# Fitting a nanobody to the helices of a sigma factor

How does a binder cover an oily surface that has charges scattered through it? That is the problem posed by this site on a sigma factor from Eubacteriales. Its helices display aliphatic and aromatic side chains beside acidic and basic ones, and while burying a hydrophobic group is usually favorable, burying a charge without a partner is costly.

The target, possibly a single domain of the protein: MGYSQSALVEGIKNKDVLAYEYMINKYTKTIYCLAYNILCQSLNREDIEECVSDVFLDAWVKINDFDQEKGNFRTWLLILTKCKALIYKRKKVLQMLLLSKD

The starting binder, a 124-residue nanobody: EVQLVESGGGLVQPGGSLRLSCAASGRTSSTIAMGWYRQAPGKGRELVAGILARNGATGYADSVKGRFTISRDNAKNTLYLQMNSLRPEDTAVYYCAFLVRLPYGGFFRVITYWGQGTLVTVSS

Predicted complex (target, then binder):
Amino acid sequence: MGYSQSALVEGIKNKDVLAYEYMINKYTKTIYCLAYNILCQSLNREDIEECVSDVFLDAWVKINDFDQEKGNFRTWLLILTKCKALIYKRKKVLQMLLLSKD
Amino acid sequence: EVQLVESGGGLVQPGGSLRLSCAASGRTSSTIAMGWYRQAPGKGRELVAGILARNGATGYADSVKGRFTISRDNAKNTLYLQMNSLRPEDTAVYYCAFLVRLPYGGFFRVITYWGQGTLVTVSS
């Protein structure tokens, strides 16, 4: 039922959707908490959940960029989360500026 | 609850083609990924192909790349597997899987629903 880190990473490299399921179930709370801390003053829950979904998609697409020799998978996911959340925050700020000029 | 019904399996000669369908019903609006798996007699279940709902990205097992194509029809909530250039080693029961996001404990969790399987036999 469970995956070791190496088995999970290999499953994602092989594009196994069950590995994707496991990653989401194992890491959603961790990813959401970080995204929430960055976005809670700017975005509602549904937007934050969308950000979290994009993080998992990024992990799936970019898995070949992960180097197990230089770090662990959880830390890599948190880096992706911070980057994605900052992108979401910047989009919201720009949207608000555009509406205020109208 | 999600219910999955596979169809399209059968007996086919090597080099032939089949198209598998997996019709989903029930609470399917939160489907995040879908896939086809197969299980030959005496072997474990293995990935054939997968597709993510959010961006349509696909993945294939090396043994089927270039021969099989996964696709979906969102309006009909149906997943397809086009199987071309079939080989005897493709003989297996094929299962579809839908990964569905459900609310859980203030967050969400993903649950996999499976069909009952459809038999594909490739034999001369």
């Amino acid at each position: 039922m469970g995956y070791s880190q190496s088995a999970l990473v290999e499953g994602i490299k092989n594009k196994d959707v069950l590995a994707y399921e496991y990653m989401i179930n194992k890491y959603t709370k961790t990813i959401y908490c970080l995204a929430y801390n960055i976005l809670c003053q700017s975005l509602n829950r549904e937007d934050i959940e969308e950000c979290v979904s994009d993080v998992f998609l990024d992990a799936w697409v970019k898995i070949n960029d992960f180097d197990q020799e230089k770090g662990n998978f959880r830390t890599w996911l948190l880096i992706l989360t911070k980057c994605k959340a900052l992108i979401y925050k910047r989009k919201k700020v720009l949207q608000m500026l555009l509406l205020s000029k109208d | 609850e999600v219910q999955l019904v596979e169809s399209g399996g059968g007996l086919v000669q090597p080099g032939g083609s089949l198209r598998l369908s997996c019709a989903a019903s029930g609470r399917t609006s939160s489907t995040i990924a879908m896939g086809w798996y197969r299980q030959a007699p005496g072997k474990g279940r293995e990935l054939v192909a997968g597709i993510l709902a959010r961006n349509g990205a696909t993945g294939y097992a090396d043994s089927v790349k270039g021969r099989f194509t996964i696709s979906r029809d969102n309006a009909k909530n149906t997943l397809y597997l086009q199987m071309n250039s079939l080989r005897p080693e493709d003989t297996a029961v094929y299962y579809c899987a839908f990964l569905v996001r459900l609310p859980y404990g203030g967050f969400f969790r993903v649950i996999t629903y499976w069909g009952q399987g459809t038999l594909v036999t490739v034999s001369s």

Numbering runs sequentially along each chain and follows no antibody scheme. Structures and outcomes alike are computed rather than measured, with each effect drawn from a comparison of predicted interfaces. Every mutant is built on the current lead, compared with it, and carried forward only if it does better.

## The rim of CDR3 and the neighboring loops

Consider I111→G, which removes a CDR3 side chain that only grazes target E21. It is predicted to improve binding and becomes the current lead. The glycine also just grazes that glutamate, but contacts change elsewhere: binder I32 reaches target W60, while binder R54 loses its salt bridge to target E50. A more flexible loop may let the binder settle differently, though the local contacts offer no explanation.

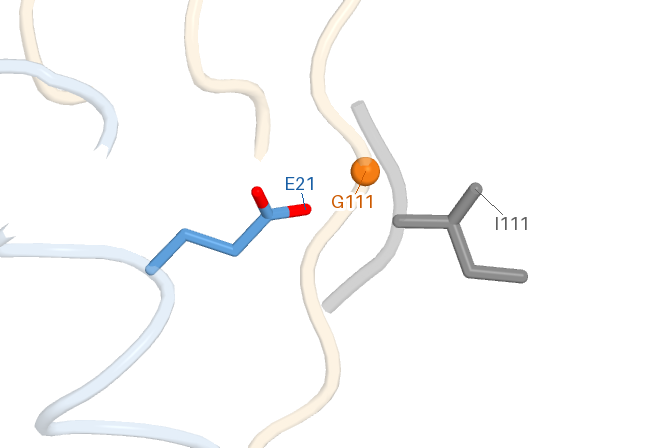
I111→G beside target E21, with the old side chain in gray, the new residue in orange and the target in blue. Each close-up shows one of several predicted models, with close polar atoms joined by dashes; the text goes by what most predictions agree on, which may be fewer bonds.

The next mutant pairs I32→Y in CDR1 with R54→L in CDR2. The isoleucine rests on target W60, while the arginine touches target L57 and forms a salt bridge with target D54. Predicted binding verdict: improved, and both mutations join the current lead. Binder Y32 keeps the tryptophan contact and adds a hydrogen bond to target S53, whereas binder L54 only brushes target L57 and V61. A ring that both packs and hydrogen bonds plausibly suits this mixed surface, but neither mutation can take the credit alone.

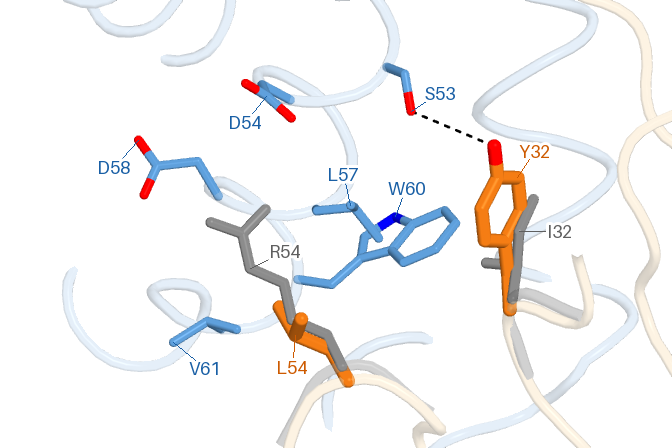
I32→Y and R54→L among target S53, D54, L57, W60 and V61.

Let's talk about G50→S with F107→W. The CDR2 glycine lies at the edge of target N14 and K15, and the CDR3 phenylalanine leans on target K29 and the target's own Y32. The pair is predicted to hurt binding. Serine hydrogen bonds to the backbone of target K15, and tryptophan keeps the old ring's partners, but binder Y32 comes off target W60. Such losses may outweigh the new bond.

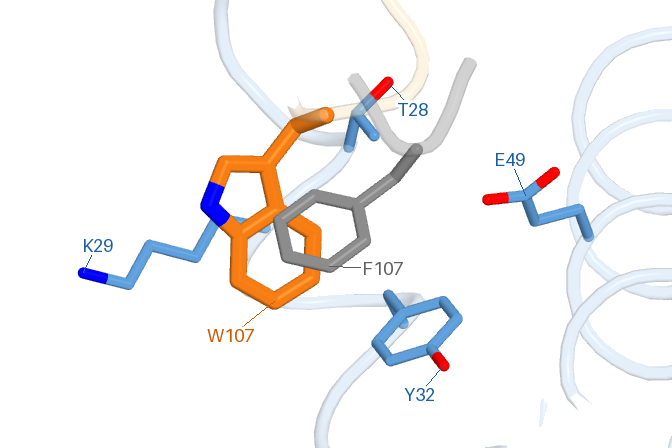
F107→W beside target T28, K29, Y32 and E49.

## The patch around target V17, Y20 and W60

Consider G35→M with I51→V, at binder positions that lightly touch target V17 and K15, respectively. Modelled binding becomes far worse. Methionine presses against target V17, valine finds no steady partner, and the whole binder shifts, pulling its Y32 away from target S53 and W60. Perhaps there is too little room for methionine, though valine may contribute.

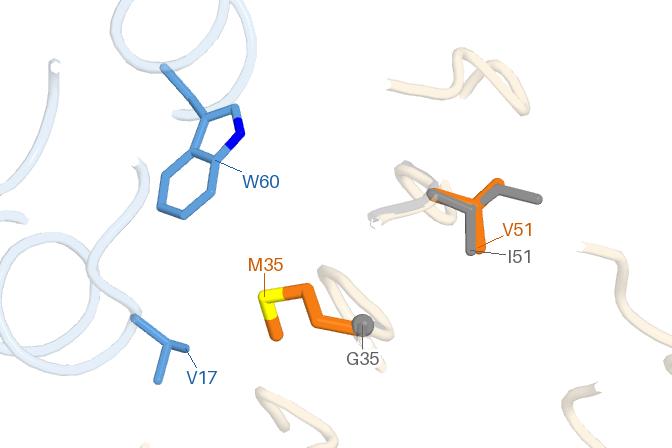
G35→M and I51→V with target V17 and W60, the old binder overlaid on the new pose.

L52→I moves a branch in the CDR2 side chain that sits against target Y20 and W60. Computed binding verdict: worsened. Isoleucine keeps both partners and adds target K15, while binder T112 loses target V17. Since the two isomers are similarly oily, shape is the likely issue.

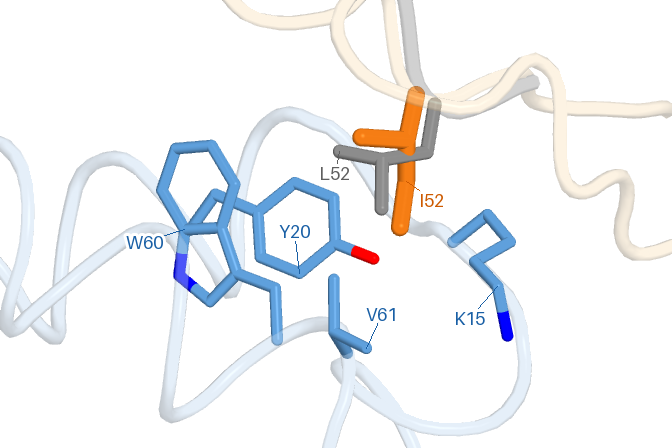
L52→I among target K15, Y20, W60 and V61.

Let's turn to L52→N with L99→I. Both leucines touch target Y20, with the first also meeting target W60 and the second, in CDR3, target E21. Predicted binding suffers badly. Asparagine retains only the tryptophan, and isoleucine lies against target V17 and E21. Neither now covers target Y20, which may explain the loss.

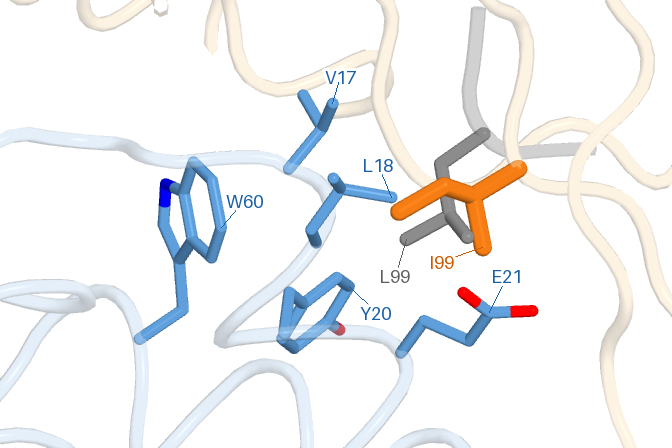
L99→I near target V17, L18, Y20 and E21.

Consider T58→A with L99→A, trimming a threonine that skims target K15 and the leucine against target Y20 and E21. Binding is expected to worsen sharply. Binder A58 remains peripheral, while binder A99 loses both partners and scarcely reaches target V17. A gap left by the leucine seems the likelier cause.

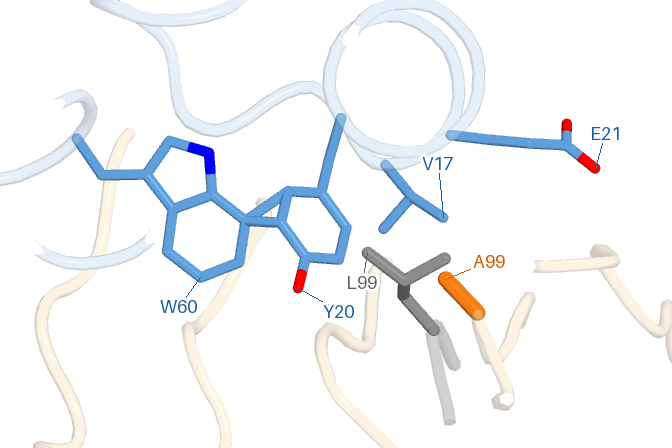
L99→A with target V17, Y20, E21 and W60.

Y32→T and R101→L replace the binder's tyrosine at target S53 and W60 and its arginine salt-bridged to target E50. Predicted verdict on binding: much worse. Threonine makes no lasting contact, and leucine settles against target I24. That new hydrophobic contact apparently cannot repay the combined loss of ring packing, hydrogen bond and charge pair.

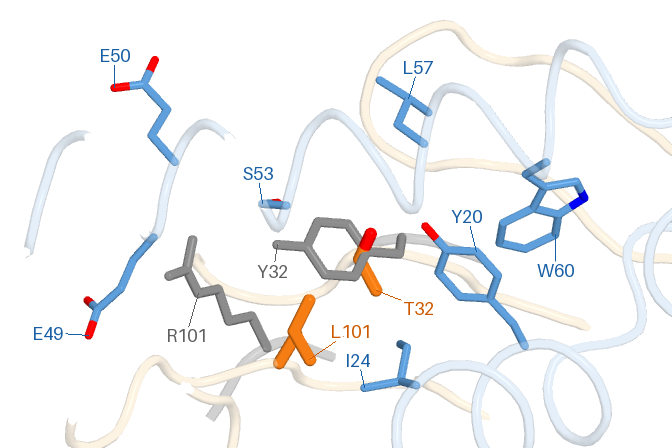
Y32→T and R101→L with target I24, E50, S53 and W60.

Let's talk about Y32→K with L99→E, which puts charges where the binder meets target S53 and W60, and target Y20 and E21. The pair greatly hurts predicted binding. The binder cannot be placed reliably, so its new contacts are unknown. The cost of stripping water from charges near aromatic rings is one plausible reason.

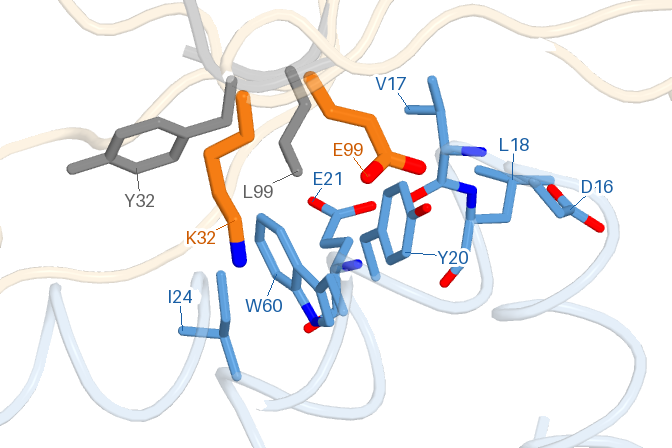
Y32→K and L99→E overlaid on the earlier design's pose, near target V17, Y20, E21 and W60.

Consider L99→D alone, replacing the same leucine at target Y20 and E21. Computed binding is far worse. Again there is no trustworthy pose to read, but this time position 99 is isolated. Aspartate probably sacrifices hydrophobic packing, and it may also repel target E21.

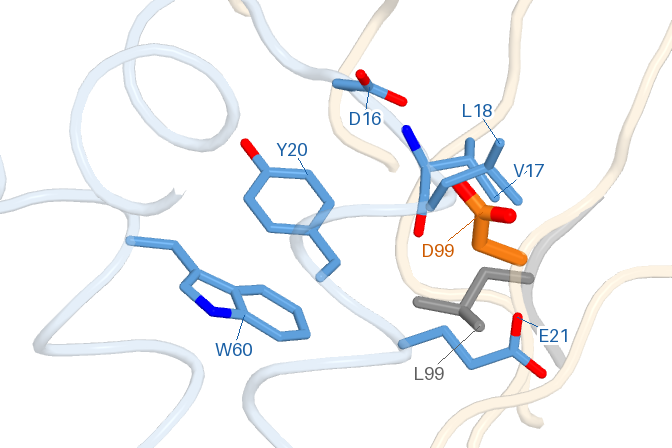
L99→D overlaid on the earlier design's pose, near target D16, V17, Y20 and E21.

## CDR2 along target L57, W60 and V61

N55→W enlarges a binder residue that hardly reaches target V61. Modelled binding verdict: worsened. Tryptophan makes fuller contact with that valine, while binder T112 slips off target V17. These changes do not clearly explain the result, but they show that an added contact need not be a gain.

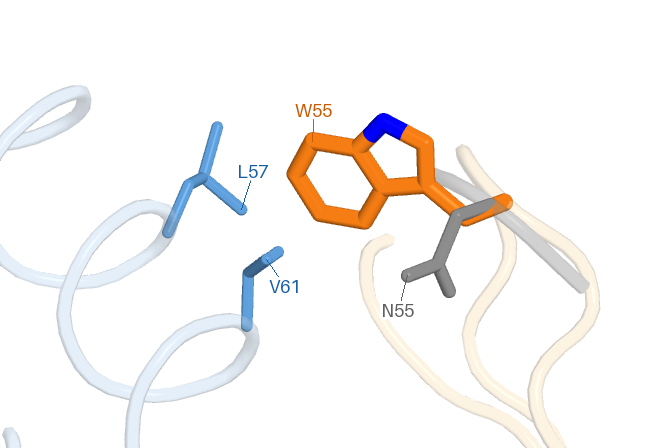
N55→W beside target L57 and V61.

Let's look at L52→F, which swaps the leucine against target Y20 and W60 for a ring. It is predicted to hurt binding severely. Phenylalanine keeps both neighbors and adds target L57, so lost contacts are not the explanation. The larger, flatter side chain may simply fit this space less comfortably.

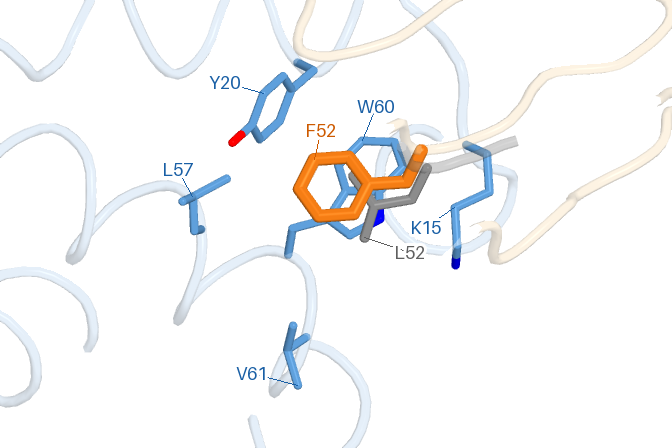
L52→F among target Y20, L57, W60 and V61.

## CDR3 across the helices, with CDR1 and CDR2 alongside

Consider F107→H with T112→K. The phenylalanine lies against target K29 and Y32, while the threonine touches target V17 and hydrogen bonds to target E21. Predicted binding falls steeply. Histidine keeps the ring's partners and adds target T28, and lysine forms a salt bridge with target E21. However, binder Y32 and A33 lose target W60 and Y20, respectively, suggesting that the local gains come at CDR1's expense.

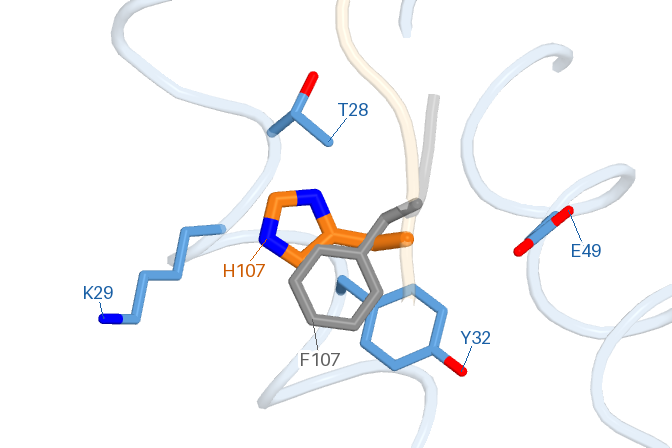
F107→H beside target T28, K29, Y32 and E49.

G35→M returns, now with F108→V. The glycine grazes target V17, and the phenylalanine nestles among target I24, V52, S53 and F56. Computed binding verdict: far worse. No dependable pose emerges. Valine may be too small for that pocket, but the other mutant carrying G35→M also fares badly, so the blame cannot be divided.

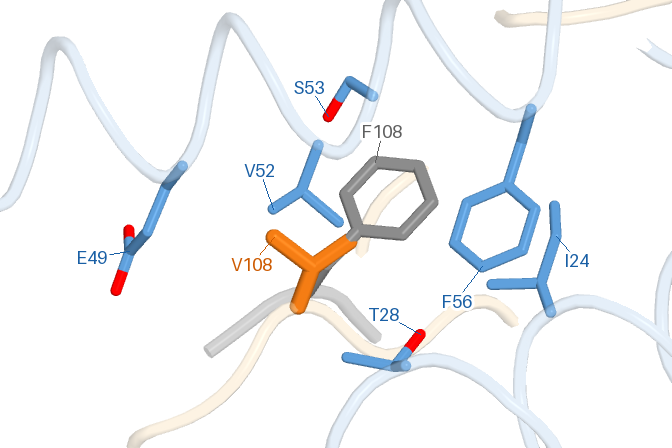
F108→V among target I24, T28, V52, S53 and F56.

Let's talk about L52→W with G111→R, changing the leucine at target Y20 and W60 and the glycine near target E21. Together they do great harm to modelled binding. Tryptophan adds target L57 and arginine stays marginal, while binder Y32 and A33 lose their aromatic partners. As with phenylalanine, bulk at position 52 may be the trouble.

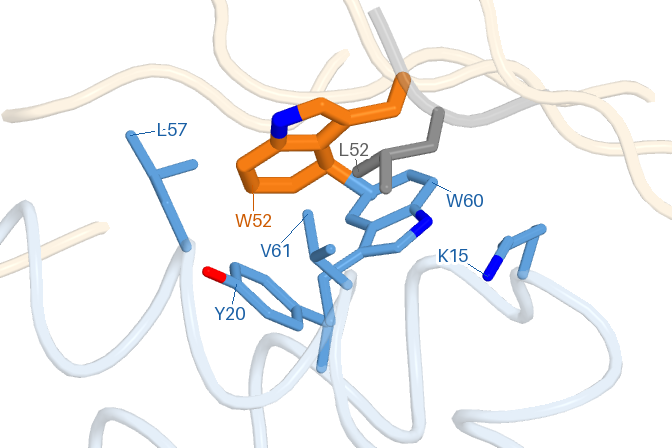
L52→W among target Y20, L57, W60 and V61.

Consider Y32→A with F107→Y. The binder's tyrosine engages target S53 and W60, and its phenylalanine meets target K29 and Y32. The pair is expected to worsen binding. Alanine still touches the tryptophan but cannot make the hydrogen bond, while binder Y107 keeps the old contacts and adds target T28. Losing the ring and hydroxyl at binder position 32 is a reasonable suspect.

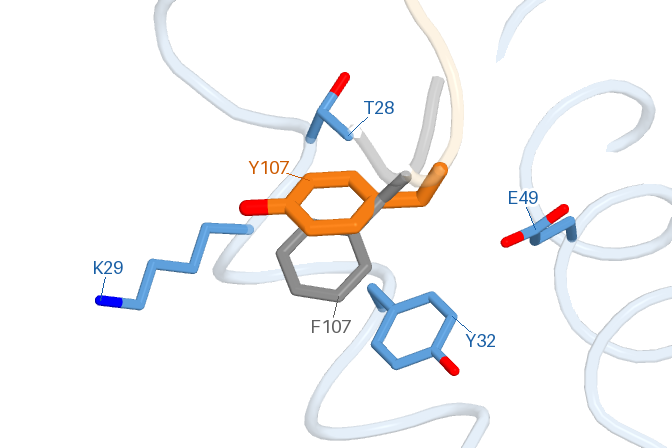
F107→Y beside target T28, K29, Y32 and E49.

L99→V and G111→Y shorten the leucine against target Y20 and E21 and enlarge the glycine skimming that same glutamate. Predicted binding verdict: greatly worsened. Valine reaches only target V17, and tyrosine gains no firm contact. As with isoleucine and alanine at position 99, losing target Y20 may be costly.

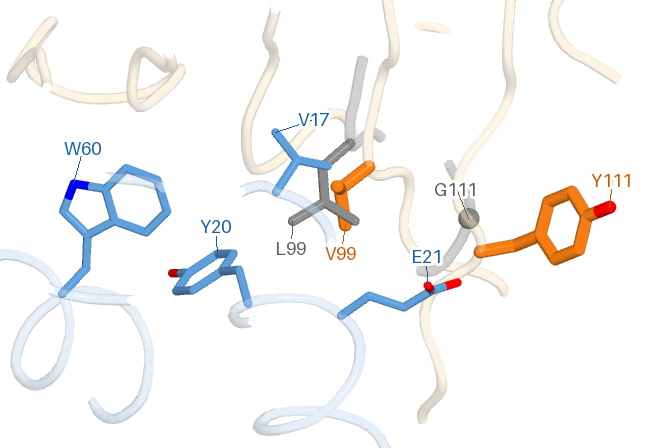
L99→V and G111→Y near target V17, Y20, E21 and W60.

Let's take F107→G with G111→I, removing the ring against target K29 and Y32 and restoring isoleucine where glycine grazes target E21. The pair is predicted to help binding and becomes the current lead. Binder G107 only brushes target R45 and E49, and binder I111 remains marginal. The gains appear elsewhere, as binder Y32, L54 and F108 reach target I24, L57 and T28, respectively. Glycine may free the loop to seat the neighboring ring, though the two mutations are not separated here.

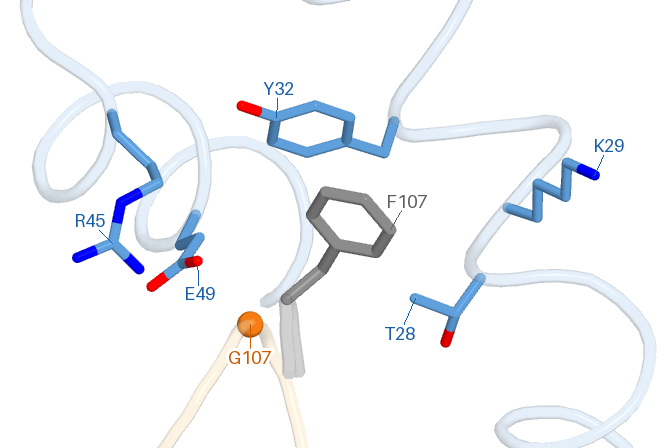
F107→G with target K29, Y32, R45 and E49.

## The whole interface

This last mutant is the best design overall, with predicted binding far better than the starting nanobody's. It carries I32→Y, R54→L and F107→G, with position 111 back to isoleucine.

Its sequence: EVQLVESGGGLVQPGGSLRLSCAASGRTSSTYAMGWYRQAPGKGRELVAGILALNGATGYADSVKGRFTISRDNAKNTLYLQMNSLRPEDTAVYYCAFLVRLPYGGGFRVITYWGQGTLVTVSS

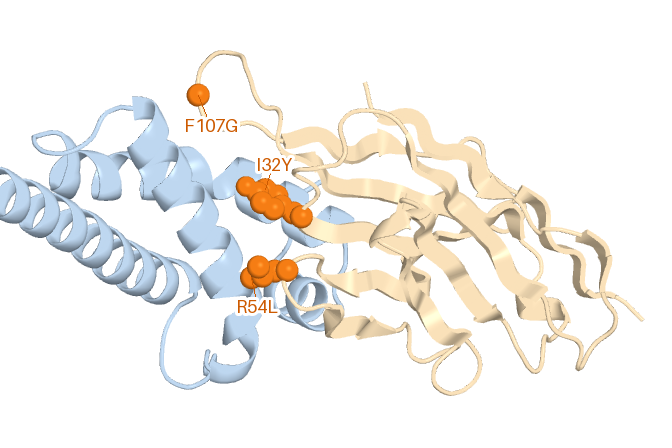
The final complex, with the target in pale blue, the binder in pale orange and side chains that differ from the start as orange spheres.

The predictions favor closely fitted hydrophobic side chains with polar partners around them. Leucine is preferred at binder positions 52 and 99, where both meet target Y20. Tyrosine suits binder position 32, lying against target I24, L57 and W60 while hydrogen bonding to target S53. Binder F108 fills the pocket of target I24, T28, V52, S53 and F56, with binder L54 and V110 extending the oily contact. Among the polar groups, binder R101 pairs with target E50 and binder T112 hydrogen bonds to target E21. The binder's framework residues Y37, L47 and W114, never varied, cover target D16 through L18.

The clearest things to avoid, judging by single mutations, are isoleucine or phenylalanine at binder position 52, aspartate at 99 and tryptophan at 55. Paired mutations also caution against methionine at 35 and smaller side chains at 32, 99 or 108. Around the binder's aromatic anchor at 108, the predictions favor a glycine, at 111 or, in the best design, at 107, perhaps because a little freedom in CDR3 helps the main contacts settle.